Nanobody designs against a tail protein from metagenomes

The target is a tail protein from metagenomes, possibly a single domain of it: MMDRKQADRIIALLERIADTYPAREDIQFFTPDTDTVPAGTALTVTFTLRRDFEIVITELYCDTRANCSYYWIFGGVKYELNEVAFSHGKRLREGGDWNIILRISNTGTTDVEVGYYLKGWARRKG

The starting nanobody, numbered sequentially along its chain, is: QVQLQESGGGLVQAGGSLRLSCAASGRTISDFNIGWFRQAPGKEREFVAAVTGGDGNTYYADSVKGRFTISRDNAKNTVFLQMNSLKPEDTAVYYCAGDIITGKPYRPSRYYYWGKGTQVTVSS

Predicted complex (target, then binder):
Amino acid sequence: MMDRKQADRIIALLERIADTYPAREDIQFFTPDTDTVPAGTALTVTFTLRRDFEIVITELYCDTRANCSYYWIFGGVKYELNEVAFSHGKRLREGGDWNIILRISNTGTTDVEVGYYLKGWARRKG
Amino acid sequence: QVQLQESGGGLVQAGGSLRLSCAASGRTISDFNIGWFRQAPGKEREFVAAVTGGDGNTYYADSVKGRFTISRDNAKNTVFLQMNSLKPEDTAVYYCAGDIITGKPYRPSRYYYWGKGTQVTVSS
């Protein structure tokens, strides 16, 4: 039914899908937490990665609060994201920054409690 | 899939010792940050000790420092918690927890994988 070109394209697509979804042996992670950001200050949260693993981020989240702003740094790049679910995951580059950083700034006059999380999976580099 | 299994719990008199073990099914234990947590009846789960994956740095709660020792034996693929000078207030269910992302080792929320727990009872 399919010609050779169609079959090759389907195989390539299936391999890409399998590579983007966690396999049975992959390690899942989910790091929900809450911190207080005092008035007029900033908080830095660091998630340290294992160099011997490939990391795929599937979700990241940080609460939205009045007079607060935040951004993420990963792969050496700054992202001003409120909430995101990556449809195919965000693969971190090899040999790059070994940390994922969340920075939360509170320019208000009251302390705020901010929830956040990082979710994804890890696979030993092969 | 990753499964953690604790063993070594039991009944011991105050001043005694127990050694808890944590093994990962079919996985290399040194891949994980491994933490021990405990929960007494009516109390929240509290941090006891942790060892990081790879480099093996260790962390202890103030309440157990000097009495408990966490170690990793790669040949046995096991993390141990040696508990000496046990007190009745150490009575709890002890849980082994594992995670791949290094962060706040004292926070239970930072660990994705959890064992079912092992009972430790210290009689006076």
């Amino acid at each position: 039914m399919m010609d050779r070109k169609q079959a090759d394209r389907i195989i390539a697509l299936l391999e890409r899908i399998a590579d983007t979804y966690p396999a049975r042996e992959d390690i899942q992670f989910f790091t929900p937490d809450t911190d207080t950001v005092p008035a007029g200050t900033a908080l830095t949260v660091t998630f340290t990665l294992r160099r011997d693993f490939e990391i795929v981020i599937t979700e990241l989240y940080c609460d939205t609060r009045a007079n607060c702003s935040y951004y993420w740094i990963f792969g050496g790049v700054k992202y001003e994201l409120n909430e995101v679910a990556f449809s195919h995951g965000k693969r971190l580059r090899e040999g790059g920054d070994w940390n994922i950083i969340l920075r939360i700034s509170n320019t208000g006059t009251t302390d705020v409690e901010v929830g956040y999380y990082l979710k994804g999976w890890a696979r030993r580099k092969g | 899939q990753v499964q953690l299994q604790e063993s070594g719990g039991g009944l011991v008199q105050a001043g005694g010792s127990l050694r808890l073990s944590c093994a990962a099914s079919g996985r290399t234990i040194s891949d994980f940050n491994i933490g021990w947590f405990r929960q007494a009846p009516g109390k929240e789960r509290e941090f006891v000790a942790a060892v990081t994956g790879g480099d093996g740095n260790t962390y202890y709660a103030d309440s157990v420092k000097g009495r408990f020792t966490i170690s990793r034996d790669n040949a046995k693929n096991t993390v141990f918690l040696q508990m000496n000078s046990l007190k009745p207030e150490d009575t709890a269910v002890y849980y082994c927890a594992g995670d791949i992302i290094t962060g706040k080792p004292y926070r239970p929320s930072r660990y994705y994988y959890w064992g079912k727990g092992t009972q430790v009872t210290v009689s006076s």

Every judgment of binding here comes from a prediction, and the structures too are computed, not measured.

The first design makes I100→Q in the binder's CDR3, where isoleucine rests against target I27, F29, F53 and A122. Computed binding stays about level, and the starting sequence remains the running best. Glutamine reaches the same four residues, though a backbone hydrogen bond between binder Q1 and target R24 disappears. This hydrophobic patch apparently tolerates a flexible polar side chain of similar size.

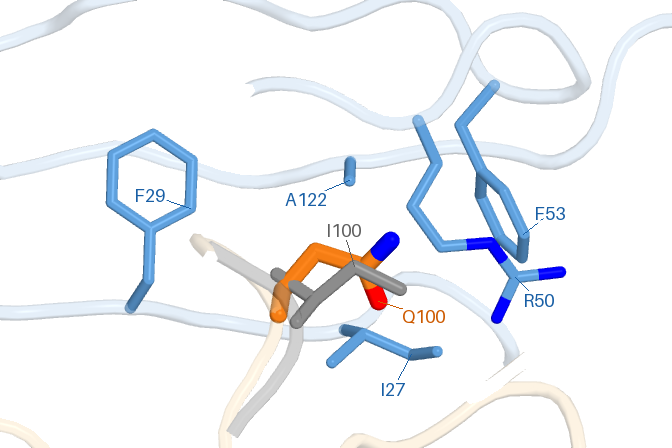
I100→Q is shown with target I27, F29, R50, F53 and A122, with the old side chain gray, the new one orange and target residues blue. Here and below, any dashes link polar atoms that lie close in one sampled model; the discussion ignores those that don't recur across predictions.

Y113→R replaces a CDR3 tyrosine that lies against target I27 and hydrogen bonds to the backbone of Q28. The substitution is predicted to be harmful and is dropped. The model cannot place this design reliably, so no new contacts can be read. A flexible, charged side chain may be a poor substitute for a ring beside I27.

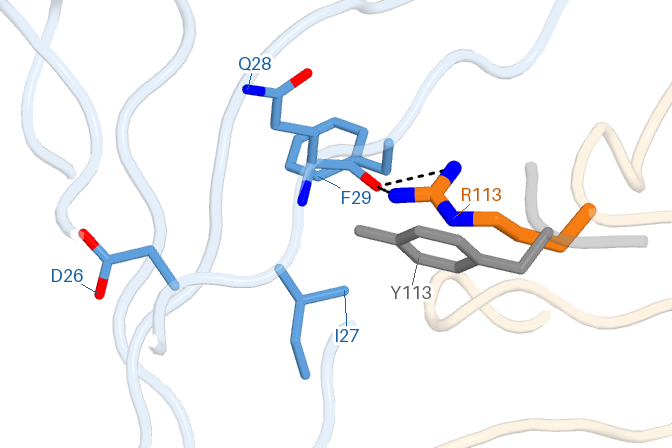
Y113→R is shown with target D26, I27, Q28 and F29.

S109→A removes the hydroxyl from a CDR3 serine that touches target P32 and hydrogen bonds to its backbone. This is predicted to be harmless but brings no gain, so serine stays. Alanine still touches P32 without the bond, while binder Q1 loses its bond to target R24 and binder Y113 leaves target I27. The serine's hydrogen bond seems to contribute little.

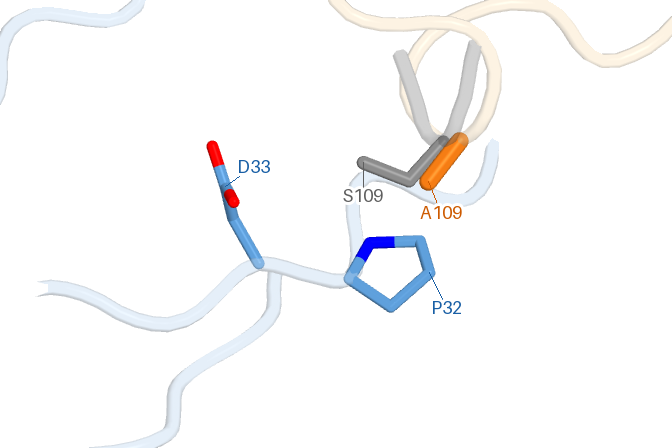
S109→A is shown with target P32 and D33.

G103→Q adds a side chain where the CDR3 glycine only grazes target T46. Computed binding hardly moves, and the running best is unchanged. Glutamine lies against target T46 and F47 and hydrogen bonds to T48. The cost of taking water from the amide, or of restricting a glycine backbone, may cancel what these contacts offer.

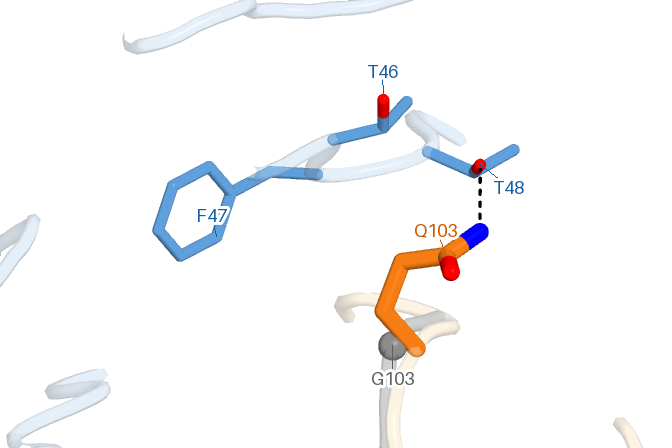
G103→Q is shown with target T46, F47 and T48.

I101→V + K104→R alters two CDR3 residues. The isoleucine sits against target F29 and F47, and the lysine forms salt bridges with target D33 and D35. Computed binding goes up, and the pair enters the running best. Valine keeps both phenylalanine contacts and adds target T31 and L49. Arginine keeps both salt bridges and adds a hydrogen bond to target Y116, while binder Y113 loses touch with target I27. The smaller valine may let the loop settle closer, and arginine's broad guanidinium group can serve more partners than lysine's amine, but neither substitution can be credited alone.

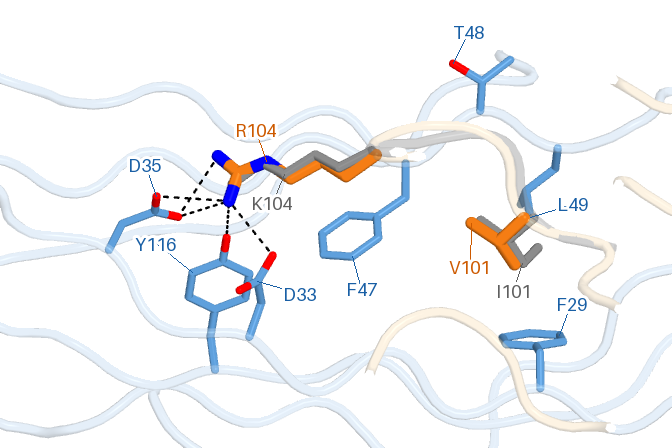
I101→V + K104→R is shown with target F29, D33, D35, F47, T48, L49 and Y116.

R107→Y exchanges a CDR3 arginine that pairs with target D33 for an aromatic residue. Computed binding goes down sharply, so arginine is retained. Tyrosine lies against D33 but cannot form a salt bridge. This acidic stretch of the target probably needs the positive charge, even with binder R104 and R110 nearby.

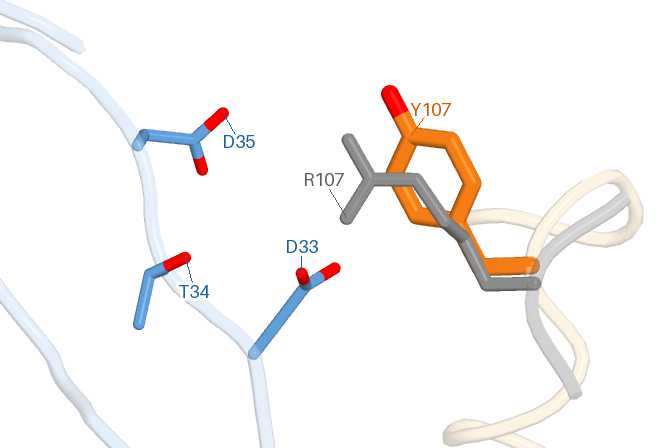
R107→Y is shown with target D33, T34 and D35.

In CDR2, G54→S replaces a glycine that just brushes target R50. The substitution is expected to help and is carried forward. Serine makes fuller contact with R50, plausibly filling a small gap beside that target loop without crowding it.

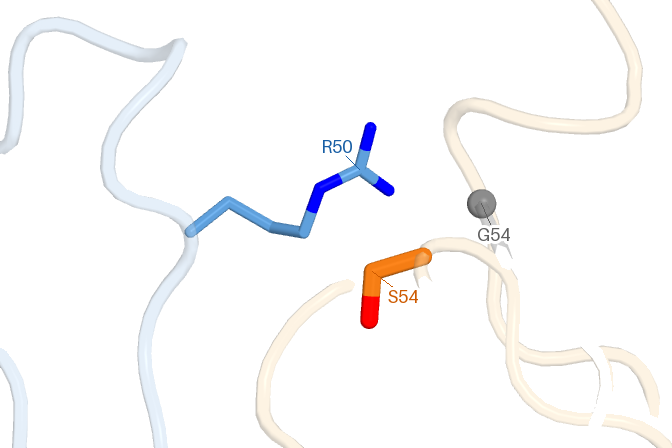
G54→S is shown with target R50.

R110→A shortens a CDR3 arginine that rests on target T31 and forms a salt bridge with D33. It is predicted to be very harmful and is discarded. Alanine scarcely reaches T31, and other contacts loosen: binder V101 leaves target T31, binder R104 loses its bridge to target D33, and binder S54 leaves target R50. Binder R72 also comes near the like-charged R50, although binder Y113 regains target I27. A large side chain at 110 may support the seating of the whole interface. This design alone cannot separate the loss of bulk from the loss of charge.

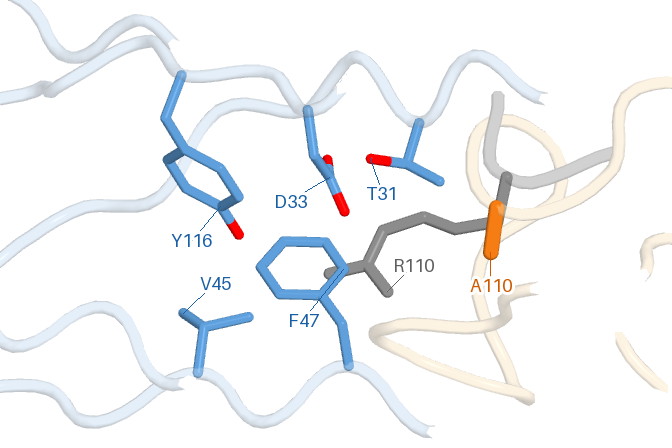
R110→A is shown with target T31, D33, V45, F47 and Y116.

I100→F puts a ring in place of the CDR3 isoleucine, which in the running best contacts target I27 and F29. Computed binding goes down, and isoleucine stays. Phenylalanine keeps those partners and also reaches target L49, R50, F53, I55 and A122, while binder R27 and D31 gain contacts with target D26 and I27, respectively. However, binder Y112 loses its hydrogen bond to target Q28 and its contact with F29. Since glutamine was tolerated at 100, the likely difficulty is a rigid, bulky ring that shifts neighboring parts of the loop.

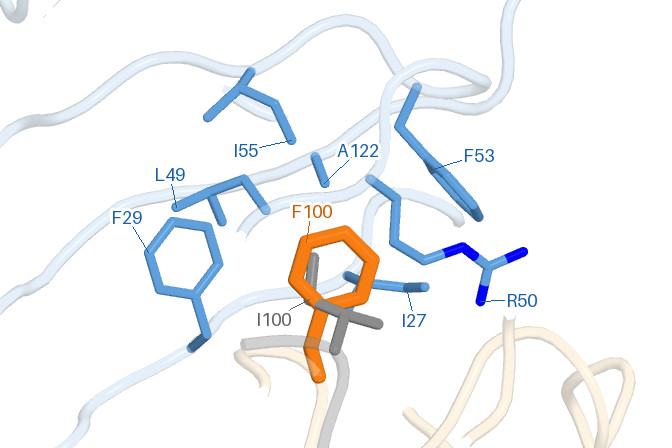
I100→F is shown with target I27, F29, L49, R50, F53, I55 and A122.

G103→V + R104→L makes two adjacent CDR3 positions hydrophobic. The glycine has only a glancing contact with target T46, whereas the arginine bridges to target D33 and D35 and hydrogen bonds to Y116. The pair is expected to hurt and is not kept. Valine meets target F47, but leucine finds no stable partner. Binder R107 and R110 lose contacts with target T34 and T31, respectively, while binder S109 gains a bond to target D33 and binder Y113 touches target I27. The missing salt bridges are a plausible cause, though a branched residue at 103 could also strain the loop.

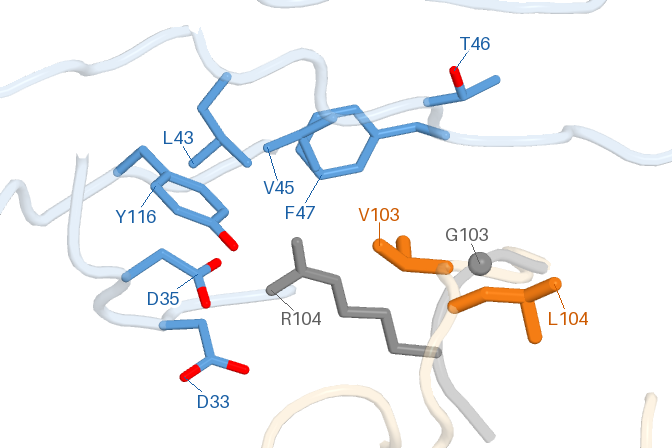
G103→V + R104→L is shown with target D33, D35, L43, V45, T46, F47 and Y116.

Y112→E replaces a CDR3 tyrosine that covers target Q28, F29 and F30 and hydrogen bonds to Q28. Computed binding falls steeply, and the running best stands. Glutamate makes only faint contact with the three residues. The ring probably supplies a broad surface against this strand that a smaller, charged side chain cannot match.

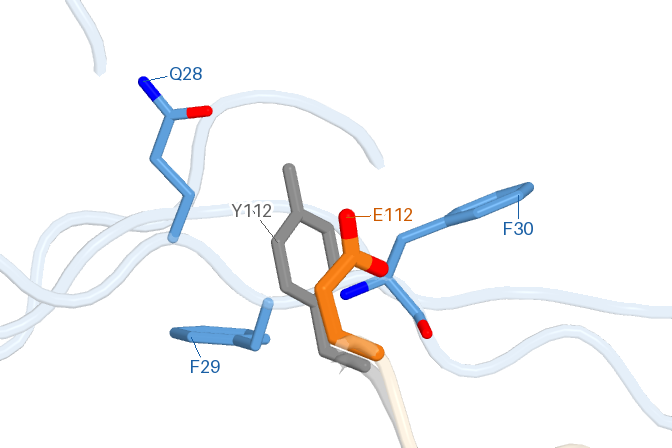
Y112→E is shown with target Q28, F29 and F30.

F32→M changes a CDR1 phenylalanine that leans on target I27. The prediction is that this hurts, so phenylalanine remains. Methionine still touches I27, and binder D31 now does too, but binder R27 loses its hydrogen bond to the backbone of target E25. The contacts explain little here, although the ring may help hold CDR1 in shape.

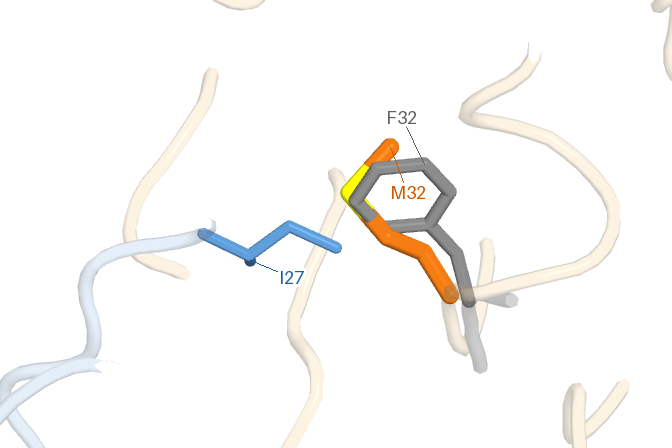
F32→M is shown with target I27.

R110→W returns to the CDR3 arginine that contacts target T31 and pairs with D33. This is predicted to be helpful, and the design becomes the running best. Tryptophan keeps T31, extends to target V45 and F47, and hydrogen bonds to D33. Binder R104 also gains target V45, while binder V101 gives up target T31 and L49 and binder R107 loses its backbone bond to target T34. Read alongside the alanine design, this suggests that 110 needs bulk, perhaps with a hydrogen bond donor, more than charge. The indole covers hydrophobic surface while still offering D33 a partner.

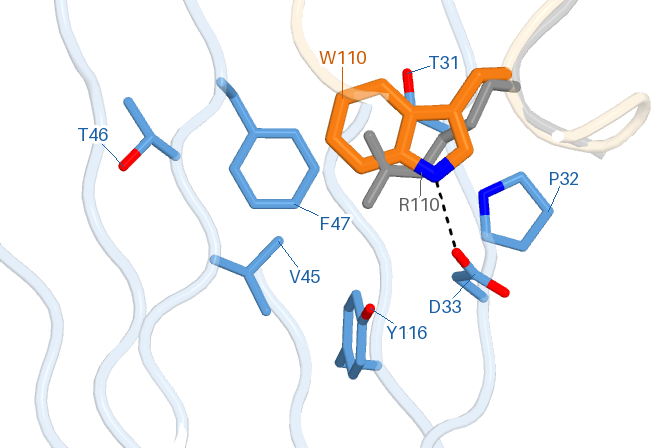
R110→W is shown with target T31, P32, D33, V45, T46, F47 and Y116.

F32→P + R104→N changes both CDR1 and CDR3. The phenylalanine touches target I27, and the arginine engages target D33, D35, V45 and Y116. Computed binding goes far down, and neither substitution is kept. No dependable model of the complex emerges. Proline could distort CDR1, and asparagine is short and uncharged, so either or both may be responsible.

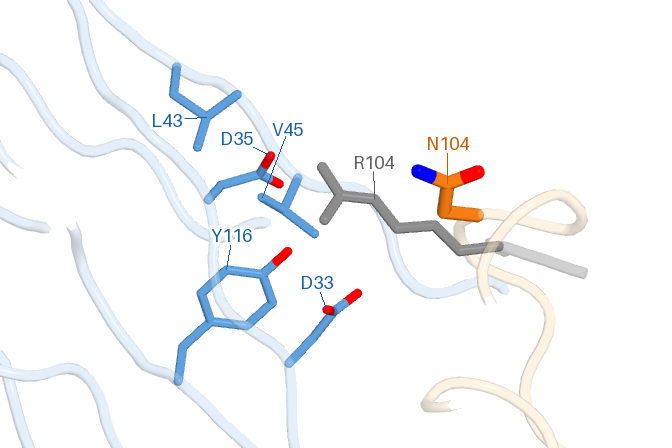
The R104→N substitution is shown with target D33, D35, L43, V45 and Y116.

I100→Y + Y113→F alters two CDR3 residues. The isoleucine now contacts target I27, F29, R50 and F53, and the tyrosine hydrogen bonds to the backbone of target Q28. The combination is expected to hurt badly and is set aside. The binder's placement is too uncertain to assign contacts. Crowding at 100 would agree with the phenylalanine design, but removing the hydroxyl at 113 may also matter.

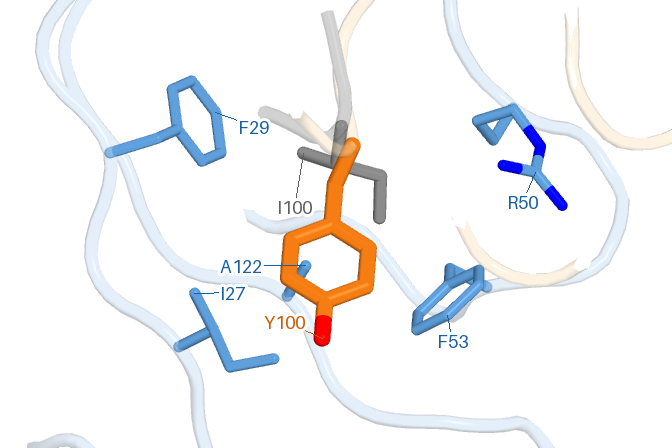
The I100→Y substitution is shown with target I27, F29, R50, F53 and A122.

Y113→H gives a smaller ring to the CDR3 residue that bonds to the backbone of target Q28. Computed binding goes down, so tyrosine stays. Histidine preserves that bond. Elsewhere, binder S54 leaves target R50 and binder D31 approaches the like-charged target D52, while binder I100 and R107 gain contacts with target A122 and T34, respectively. The Q28 bond alone seems insufficient. As arginine also fares poorly here, tyrosine's larger ring may help position the loop.

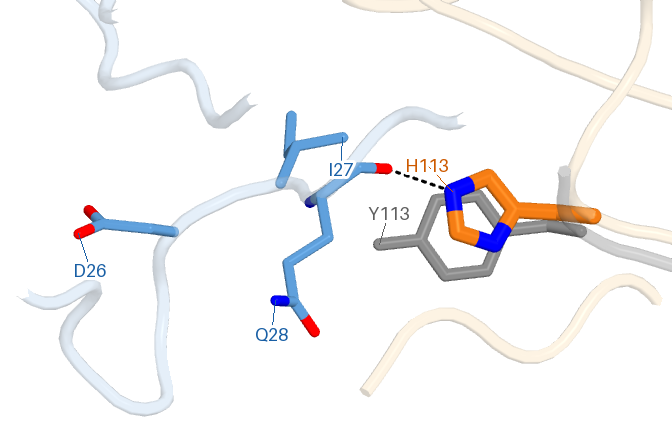
Y113→H is shown with target D26, I27 and Q28.

The best design overall carries G54→S + I101→V + K104→R + R110→W. Its computed binding is far above that of the start, and its interface is modelled with confidence. Its sequence is: QVQLQESGGGLVQAGGSLRLSCAASGRTISDFNIGWFRQAPGKEREFVAAVTGSDGNTYYADSVKGRFTISRDNAKNTVFLQMNSLKPEDTAVYYCAGDIVTGRPYRPSWYYYWGKGTQVTVSS

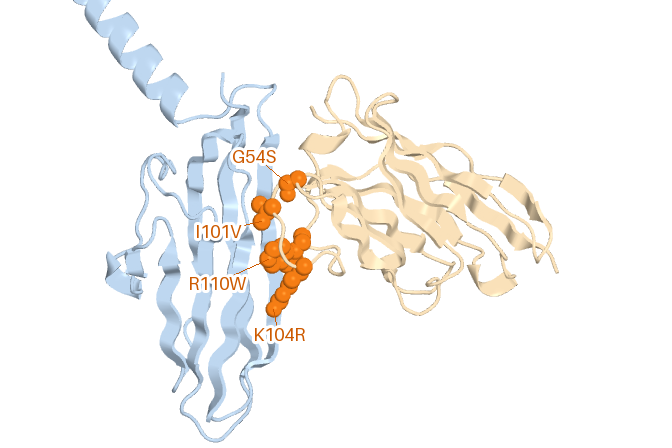
The final complex is shown with the target pale blue, the binder pale orange and the side chains that differ from the start as orange spheres.

The predictions favor a CDR3 that covers the target's hydrophobic strand residues and brings positive charge to D33 and D35. For the charge, they favor arginine at binder 104 and 107. For coverage, they favor tryptophan at 110 over target T31, V45 and F47, tyrosine at 112 along target Q28 to F30, and medium-sized residues at 100 and 101 against target I27, F29, F47 and F53. The support for V101 and R104 comes from their introduction as a pair. Around this core, binder Y113, F32 and S54 are preferred beside target Q28, I27 and R50, respectively. Binder T102 keeps a backbone bond to target T48 and binder D31 a salt bridge to target R124, though neither is tested by substitution.

Glutamine at binder 100 or 103 and alanine at 109 are tolerated without predicted gain. The predictions argue against a ring at 100, a very small residue at 110, loss of the charge at 107 and the replacements tried for the rings at 32, 112 and 113. They probably also disfavor a neutral residue at 104, although that appears only in double substitutions. Added contacts do not reliably raise computed binding on this target, particularly when they come at a neighboring residue's expense.